# Designing a nanobody against a FLYWCH-type domain protein

The target is a FLYWCH-type domain-containing protein from Nosema granulosis.

Target sequence: MENNFIKIKSLRNCEKLIHMHYEYNLSSKNDATETWRCVERDCKGRVLLDLSKGTISIKKEHLHPPPPFFKVKRLIYNNQIIKFAETTEYSSSKIYDLVRTGLSELESLLVKKKNVHKLVGDKRKRQDSFNDSNIPLFFVFYPA

Starting nanobody, numbered sequentially: EVQLVESGGGLVQAGGSLRLSCVASGIFIMVNDLAWYRQPPGNERDWVATIKRDGTEYADSVKGRFTVSRDNAKNTLYLQMNSLEPEDTATYYCWDEDFSIWGQGTLVTVSS

Backbone model:
């Protein structure tokens, strides 16, 4: 199937939707549909996701061309690096090697070793630092 | 660019076996929750099996006959289908839950 849309969750558990290279934030949802709004503040672009059919319909056009797809790819790869850090015991070096497996030479340029180490370190430090009863105020940093 | 592509469907006689493949590109599936669904002719899409990091789950209708697995080195999800019955006739779809991505489907026809 052609890639109609992609949903992504960040470390802050904020959902993102990607459709036709545009990035969206969740605006509202119910049992049947979700409404997604363009992340660009001055853009009224909006799509509706039909949850039963899994299809996107465009409700409002964007005021700008779609961003370059490499920005979308970087968002995807960062999400997967964080998922590796969350769900495996792999070292950041091993995660770096795994994420780059199967990437083209050009795509590999989007995955920097320094960024992988930072994302993995930040995710695992946040998990290790929290105490359920005495959680201090932290800022979670996402590179990009 | 991001896509799931199923293959391995075809015509098989009842009692036979098939192995379906779902190859991912643009994402890595090893840390994602993945599933197989099927859509029998004229019917709604039904859940078949799920593979998570922590284990696998199967619909009652396929338990003991179907096995879901993944090969992380090949970025591929598999569905091994044994002891096929005519009721297993359907288009089979690969699904990545983390990214909400469907494959295009592969048709399986089980004849008596």
């Amino acid at each position: 199937m052609e890639n109609n849309f992609i949903k992504i969750k960040s470390l802050r558990n904020c959902e993102k939707l990607i459709h036709m290279h545009y990035e969206y934030n969740l605006s509202s949802k119910n049992d049947a549909t979700e409404t997604w709004r363009c992340v660009e503040r001055d853009c009224k672009g909006r799509v509706l996701l039909d949850l039963s059919k899994g299809t996107i319909s465009i409700k409002k056009e964007h005021l700008h061309p779609p961003p370059p797809f490499f920005k979308v790819k970087r968002l995807i790869y960062n999400n997967q690096i964080i998922k590796f850090a969350e769900t495996t015991e792999y070292s950041s070096s091993k995660i770096y090697d795994l994420v780059r497996t199967g990437l083209s030479e050009l795509e590999s340029l989007l995955v920097k070793k320094k960024n992988v180490h930072k994302l993995v370190g930040d995710k695992r430090k946040r998990q290790d630092s929290f105490n359920d009863s005495n959680i201090p105020l932290f800022f979670v940093f996402y590179p990009a | 660019e991001v896509q799931l592509v199923e293959s391995g469907g075809g015509l098989v006689q009842a009692g036979g076996s098939l192995r379906l493949s779902c190859v991912a590109s643009g994402i890595f599936i090893m840390v994602n929750d993945l599933a197989w669904y099927r859509q029998p002719p004229g019917n709604e899409r039904d859940w078949v099996a799920t593979i998570k990091r922590d284990g696998t789950e199967y619909a009652d209708s396929v338990k003991g006959r179907f096995t879901v697995s993944r090969d992380n080195a090949k970025n591929t999800l598999y569905l091994q289908m044994n002891s096929l019955e005519p009721e297993d006739t359907a288009t089979y779809y690969c699904w990545d839950e983390d990214f909400s991505i469907w494959g295009q489907g592969t048709l399986v026809t089980v004849s008596s």

All structures and outcomes here are computed predictions, plausible but untested by experiment.

## Round 1

Problem: Binder F28 touches target V99 and L103, and its backbone hydrogen-bonds to target Q80. Binder R53 hydrogen-bonds to target T87, and I101 rests against target I6. What does F28->Y/R53->H/I101->K do?

Solution: The predicted effect is negative, so the start remains the working design. In a different pose, Y28 meets target F84 and L98, H53 touches target T87 without the hydrogen bond, and K101 leaves target I6. Lysine may suit that nonpolar contact poorly, though its effect is not isolated.

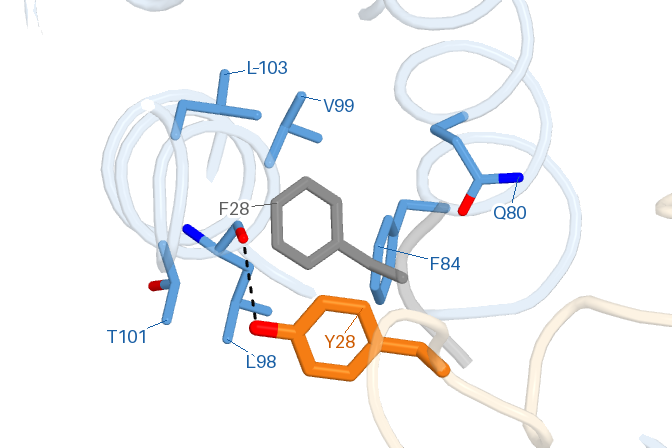
F28->Y near target F84, L98 and V99, with the old side chain gray, the new one orange and target residues blue. Each close-up shows one of several predicted models, with close polar atoms joined by dashes; the discussion ignores those that don't recur across predictions.

## Round 2

Problem: V31 in CDR1 lies against target K83 and F84, while D98 in CDR3 forms a salt bridge with that lysine. How does V31->D/D98->P fare?

Solution: It is strongly disfavored by the calculation, and no reliable pose emerges. Aspartate puts charge beside an aromatic ring, while proline cannot form the salt bridge and constrains the loop. Either could be responsible.

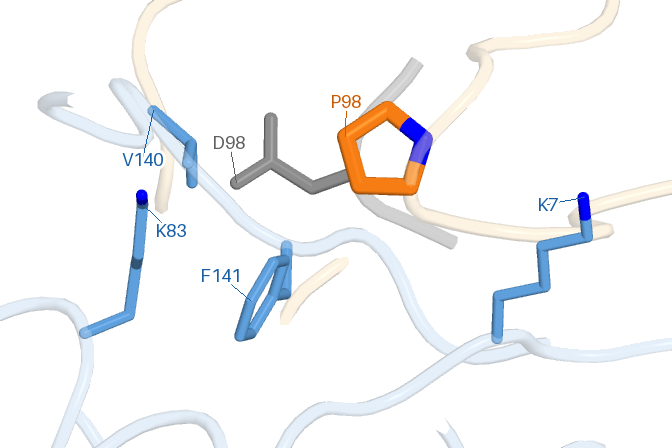
D98->P near target K7 and K83.

## Round 3

Problem: In CDR1, F28 contacts target Q80, V99 and L103, and M30 contacts target F84 and L98. What follows from F28->H/M30->E?

Solution: The calculation favors the pair, which enters the working design. H28 keeps the bond to target Q80, touches target F84 and V99, and hydrogen-bonds to the target's L98 backbone. E30 stays against target F84 and hydrogen-bonds to target Y90. These polar contacts may outweigh the loss of binder R53's hydrogen bond.

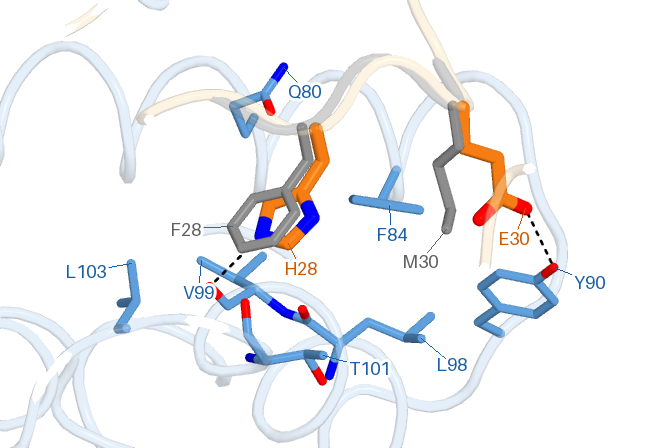
F28->H/M30->E near target Q80, F84, Y90 and L98.

## Round 4

Problem: Binder H28 and E30 hydrogen-bond to target L98 and Y90 respectively, while K52 in CDR2 has no steady contact. What does H28->F/E30->M/K52->N do?

Solution: The predicted effect is strongly negative. F28 and M30 both touch target F84, but those hydrogen bonds vanish. Their loss probably contributes, and N52 may also act indirectly.

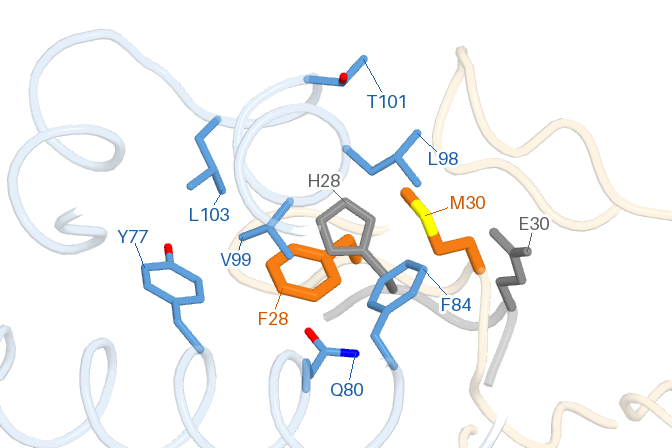
H28->F/E30->M near target Y77, Q80, F84 and L98.

## Round 5

Problem: Binder E30 contacts target F84 and Y90, and S100 in CDR3 touches target F5. How does E30->I/S100->N compare?

Solution: The predicted effect is roughly neutral, and the working design stays. I30 keeps target F84 but loses Y90, while N100 hydrogen-bonds to the target's F5 backbone. Gains and losses may cancel.

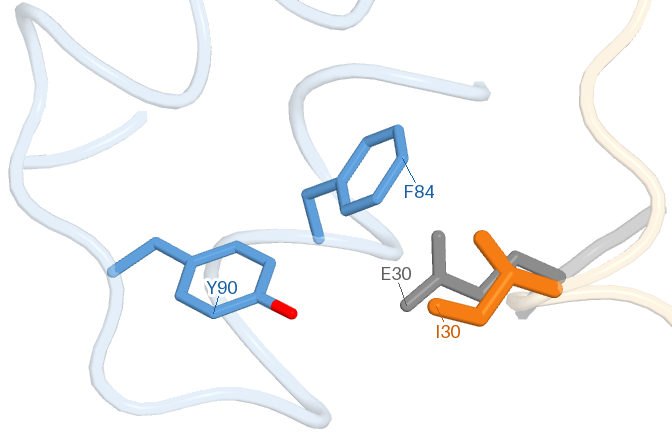
E30->I near target F84 and Y90.

## Round 6

Problem: Binder H28 and E30 both touch target F84. F99 in CDR3 sits among target I6, I8, N79 and Q80, pairing its backbone with target K7. What about H28->Y/E30->M/F99->D?

Solution: The calculation strongly disfavors it and cannot place the binder confidently. Putting a short, charged side chain against the target's isoleucines is a plausible cause, although the CDR1 substitutions may share the blame.

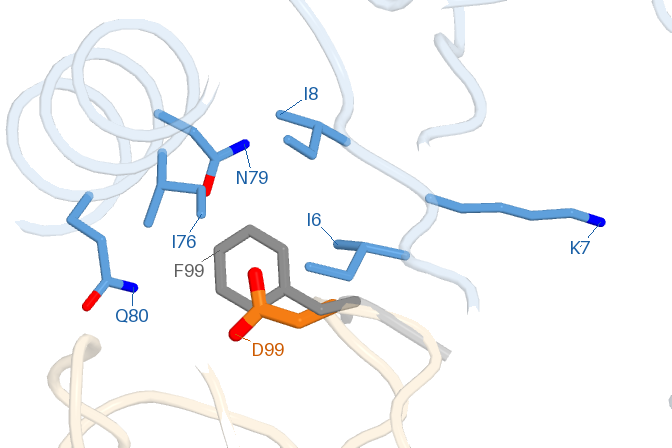
F99->D, overlaid on the earlier pose, near target I6, K7, I8 and Q80.

## Round 7

Problem: I27 in CDR1 grazes target I76 and Q80, and binder E30 reaches target Y90. What happens with I27->E/E30->D?

Solution: A strongly negative effect is predicted, and the pose is uncertain. Aspartate may be too short to reach the tyrosine, or the added charge at 27 may be unwelcome.

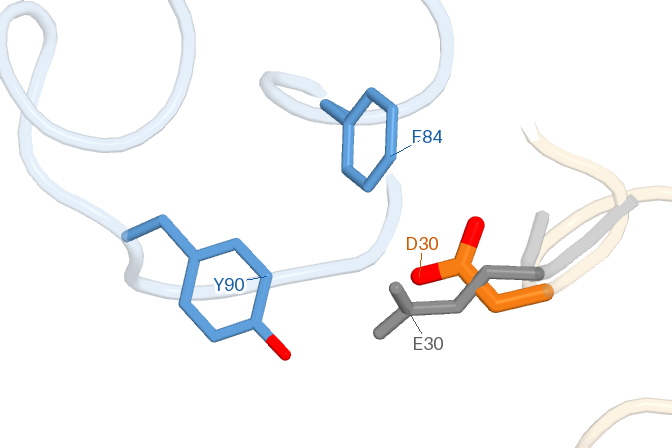
E30->D, overlaid on the earlier pose, near target F84 and Y90.

## Round 8

Problem: I29 in CDR1 has no steady target contact, and R53 in CDR2 touches target T87. How does I29->V/R53->Q fare?

Solution: The predicted effect is positive, and both substitutions are kept. Neither new residue contacts the target consistently. Binder V2 and F99 gain contact with target I76, while H28 settles against target Q80 and loses its bond to target L98. The benefit may be indirect, as the contacts offer no clear explanation.

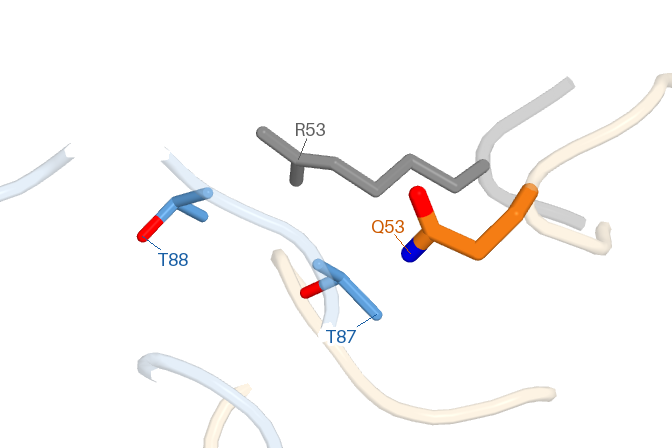
R53->Q near target T87 and T88.

## Round 9

Problem: G26 in CDR1 brushes target I76, Y77, Q80 and L103. Binder S100 and I101 rest on target F5 and I6 respectively. What does G26->N/S100->D/I101->S do?

Solution: This set is strongly disfavored by the calculation and yields no dependable pose. A more polar CDR3 may fit those hydrophobic residues badly, and replacing glycine may strain CDR1.

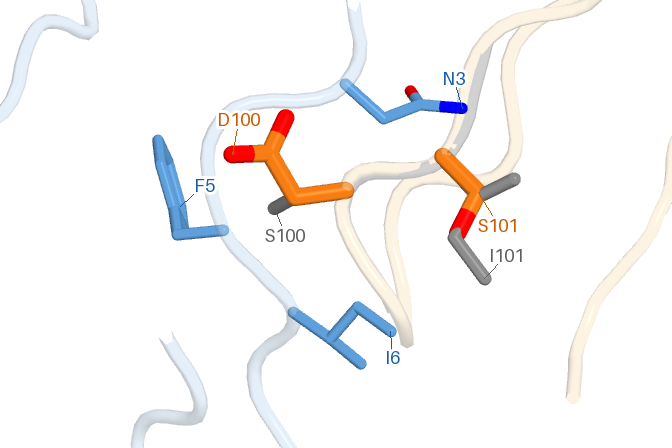
S100->D/I101->S, overlaid on the earlier pose, near target N3, F5 and I6.

## Round 10

Problem: Binder G26 only skims the surface around target Y77, while I101 leans on target I6. What follows from G26->F/I101->T?

Solution: The predicted effect is large and negative. F26 reaches target Y77, L103 and E107, but T101 scarcely meets target I6. Binder E30 also leaves target F84, and F99 leaves target Q80. The new ring may gain its contacts at the expense of more useful ones.

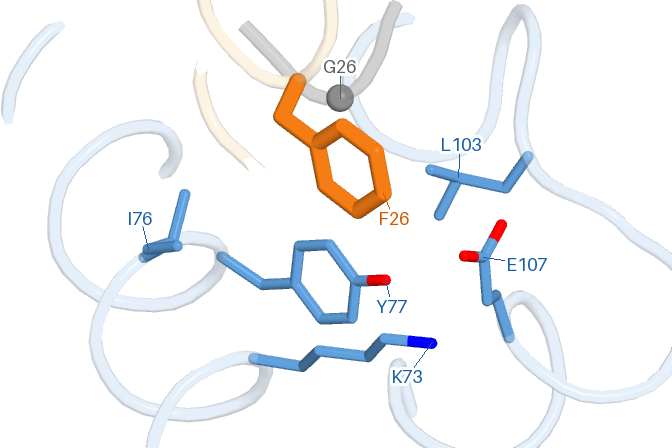
G26->F near target Y77, L103 and E107.

## Round 11

Problem: In CDR1, I27 grazes target I76 and Q80, and N32 hydrogen-bonds to that glutamine. Binder S100 touches target F5. How does I27->L/N32->F/S100->V compare?

Solution: The calculation strongly disfavors it. L27 remains peripheral, F32 lies against target Q80 and K83, and V100 meets target F5 and K7. Binder H28 loses target V99. Trading a hydrogen-bonding amide for a bulky ring may disturb CDR1, though the other substitutions could contribute.

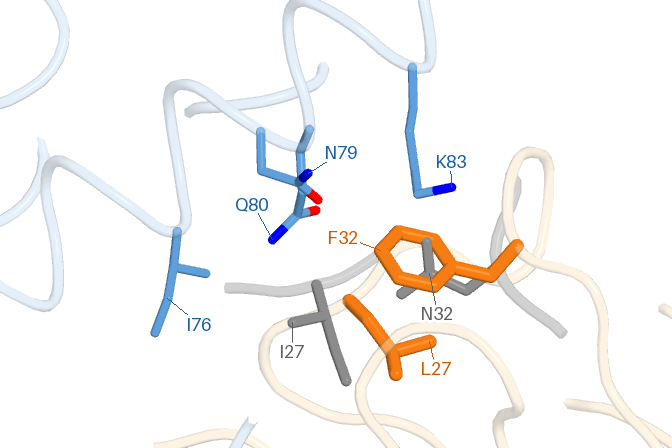
I27->L/N32->F near target I76, Q80 and K83.

## Round 12

Problem: Binder I27 brushes target I76 and Q80, H28 contacts target Q80, F84 and V99, and D54 in CDR2 has no steady partner. What about I27->L/H28->F/D54->S?

Solution: It is favored by the calculation and becomes the working design. F28 keeps histidine's contacts and adds target L98, while L27 and S54 make little or no contact. Binder V31 gains a backbone hydrogen bond to target K83. Phenylalanine plausibly suits this hydrophobic patch, which suggests that round 4 suffered from its other substitutions.

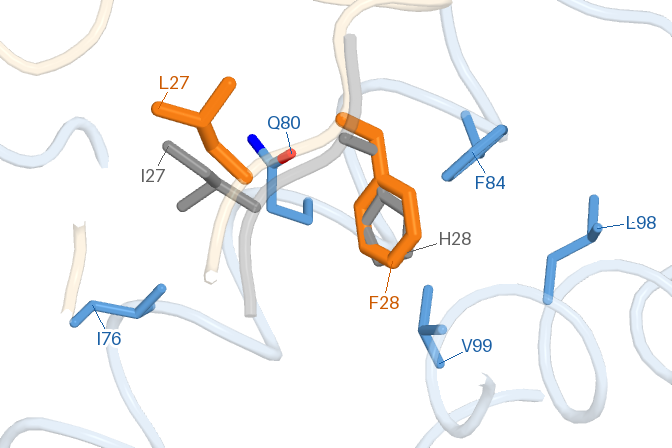
I27->L/H28->F near target Q80, F84, L98 and V99.

## Round 13

Problem: Binder F28 nestles among target Q80, F84, L98 and V99, and E30 engages target F84 and Y90. What does F28->L/E30->S do?

Solution: Its predicted effect is strongly negative. The pose shifts, L28 retains only target Q80 and V99, and S30 hardly reaches target F84 and L98. The smaller side chains probably leave the patch underfilled.

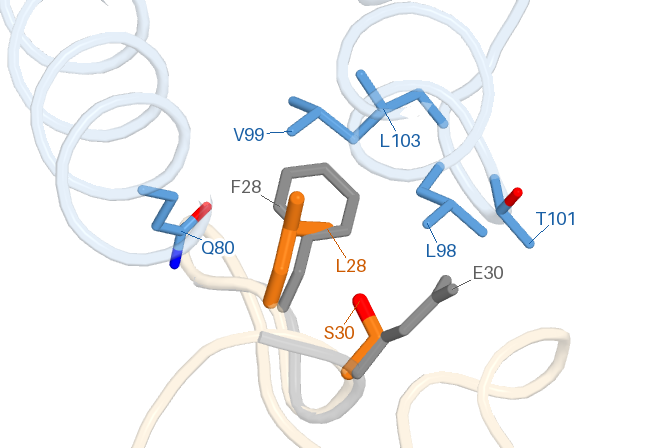
F28->L/E30->S near target Q80, L98 and V99, with the old binder overlaid on the new pose.

## Round 14

Problem: Binder D98 forms its salt bridge with target K83, and F99 spans target I6, I8, N79 and Q80. How does D98->N/F99->L fare?

Solution: The pair is disfavored by the calculation. Neutral N98 loses the salt bridge. L99 preserves the backbone pairing with target K7, but otherwise touches only target I6. Both the charge and the ring's breadth may matter.

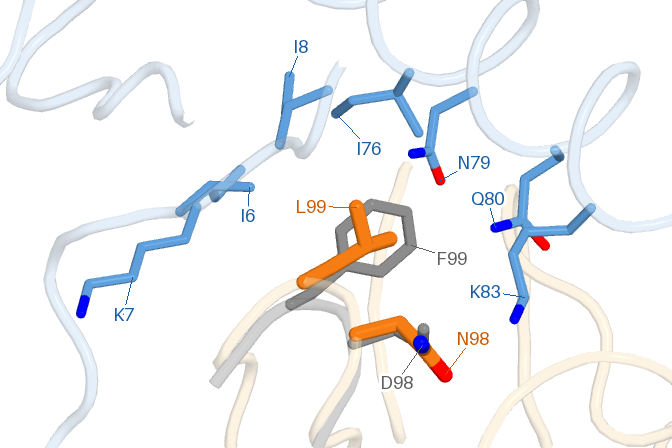
D98->N/F99->L near target I6, K7, I8 and K83.

## Round 15

Problem: Binder L27 lightly touches target Q80, while F28 covers target Q80, F84, L98 and V99. What happens with the swap L27->F/F28->L?

Solution: A strongly negative effect is predicted. In a shifted pose, F27 merely grazes target I76 and Q80, and L28 loses target L98 and V99. A ring at 27 apparently cannot stand in for one at 28.

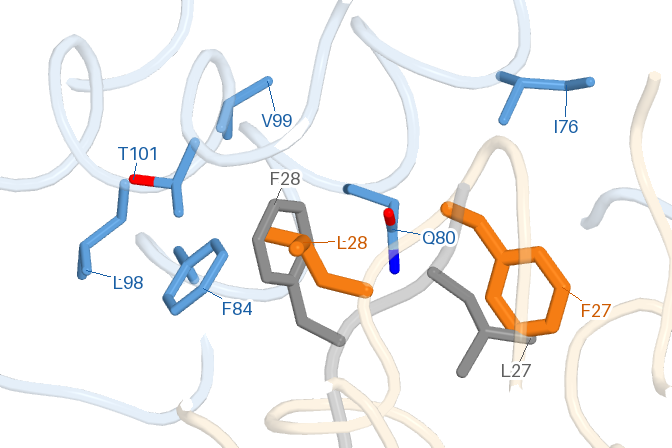
L27->F/F28->L near target I76, Q80, F84, L98 and V99.

## What the predictions favor

The best design comes from round 12 and carries I27->L/I29->V/M30->E/R53->Q/D54->S. The calculation strongly favors it over the start and models its interface confidently.

Final sequence: EVQLVESGGGLVQAGGSLRLSCVASGLFVEVNDLAWYRQPPGNERDWVATIKQSGTEYADSVKGRFTVSRDNAKNTLYLQMNSLEPEDTATYYCWDEDFSIWGQGTLVTVSS

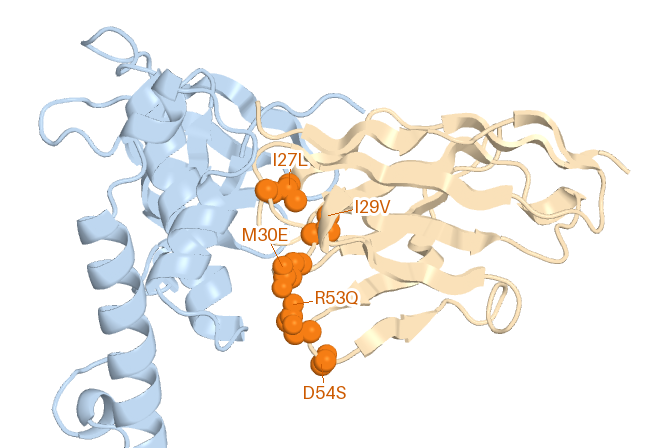
The final complex, with the target pale blue, the binder pale orange and side chains that differ from the start as orange spheres.

Because substitutions always come in groups, preferences at single positions are inferences. In CDR1, the predictions favor a ring at 28, phenylalanine or histidine, against target F84, L98 and V99, although tyrosine appears only in disfavored sets. Glutamate at 30 reaches target Y90, while isoleucine is tolerated there alongside binder N100. Nonpolar V31 covers target K83 and F84, and the amide of N32 hydrogen-bonds to target Q80.

In CDR3, they favor an acid at 98 facing target K83, phenylalanine at 99 bridging the target's I6–I8 strand and Q80 helix, and hydrophobic isoleucine at 101.

The predictions argue against replacing the binder's G26, placing leucine at 28, using aspartate or serine at 30, adding bulk at 32, or introducing charge at 27, 31, 99 or 101.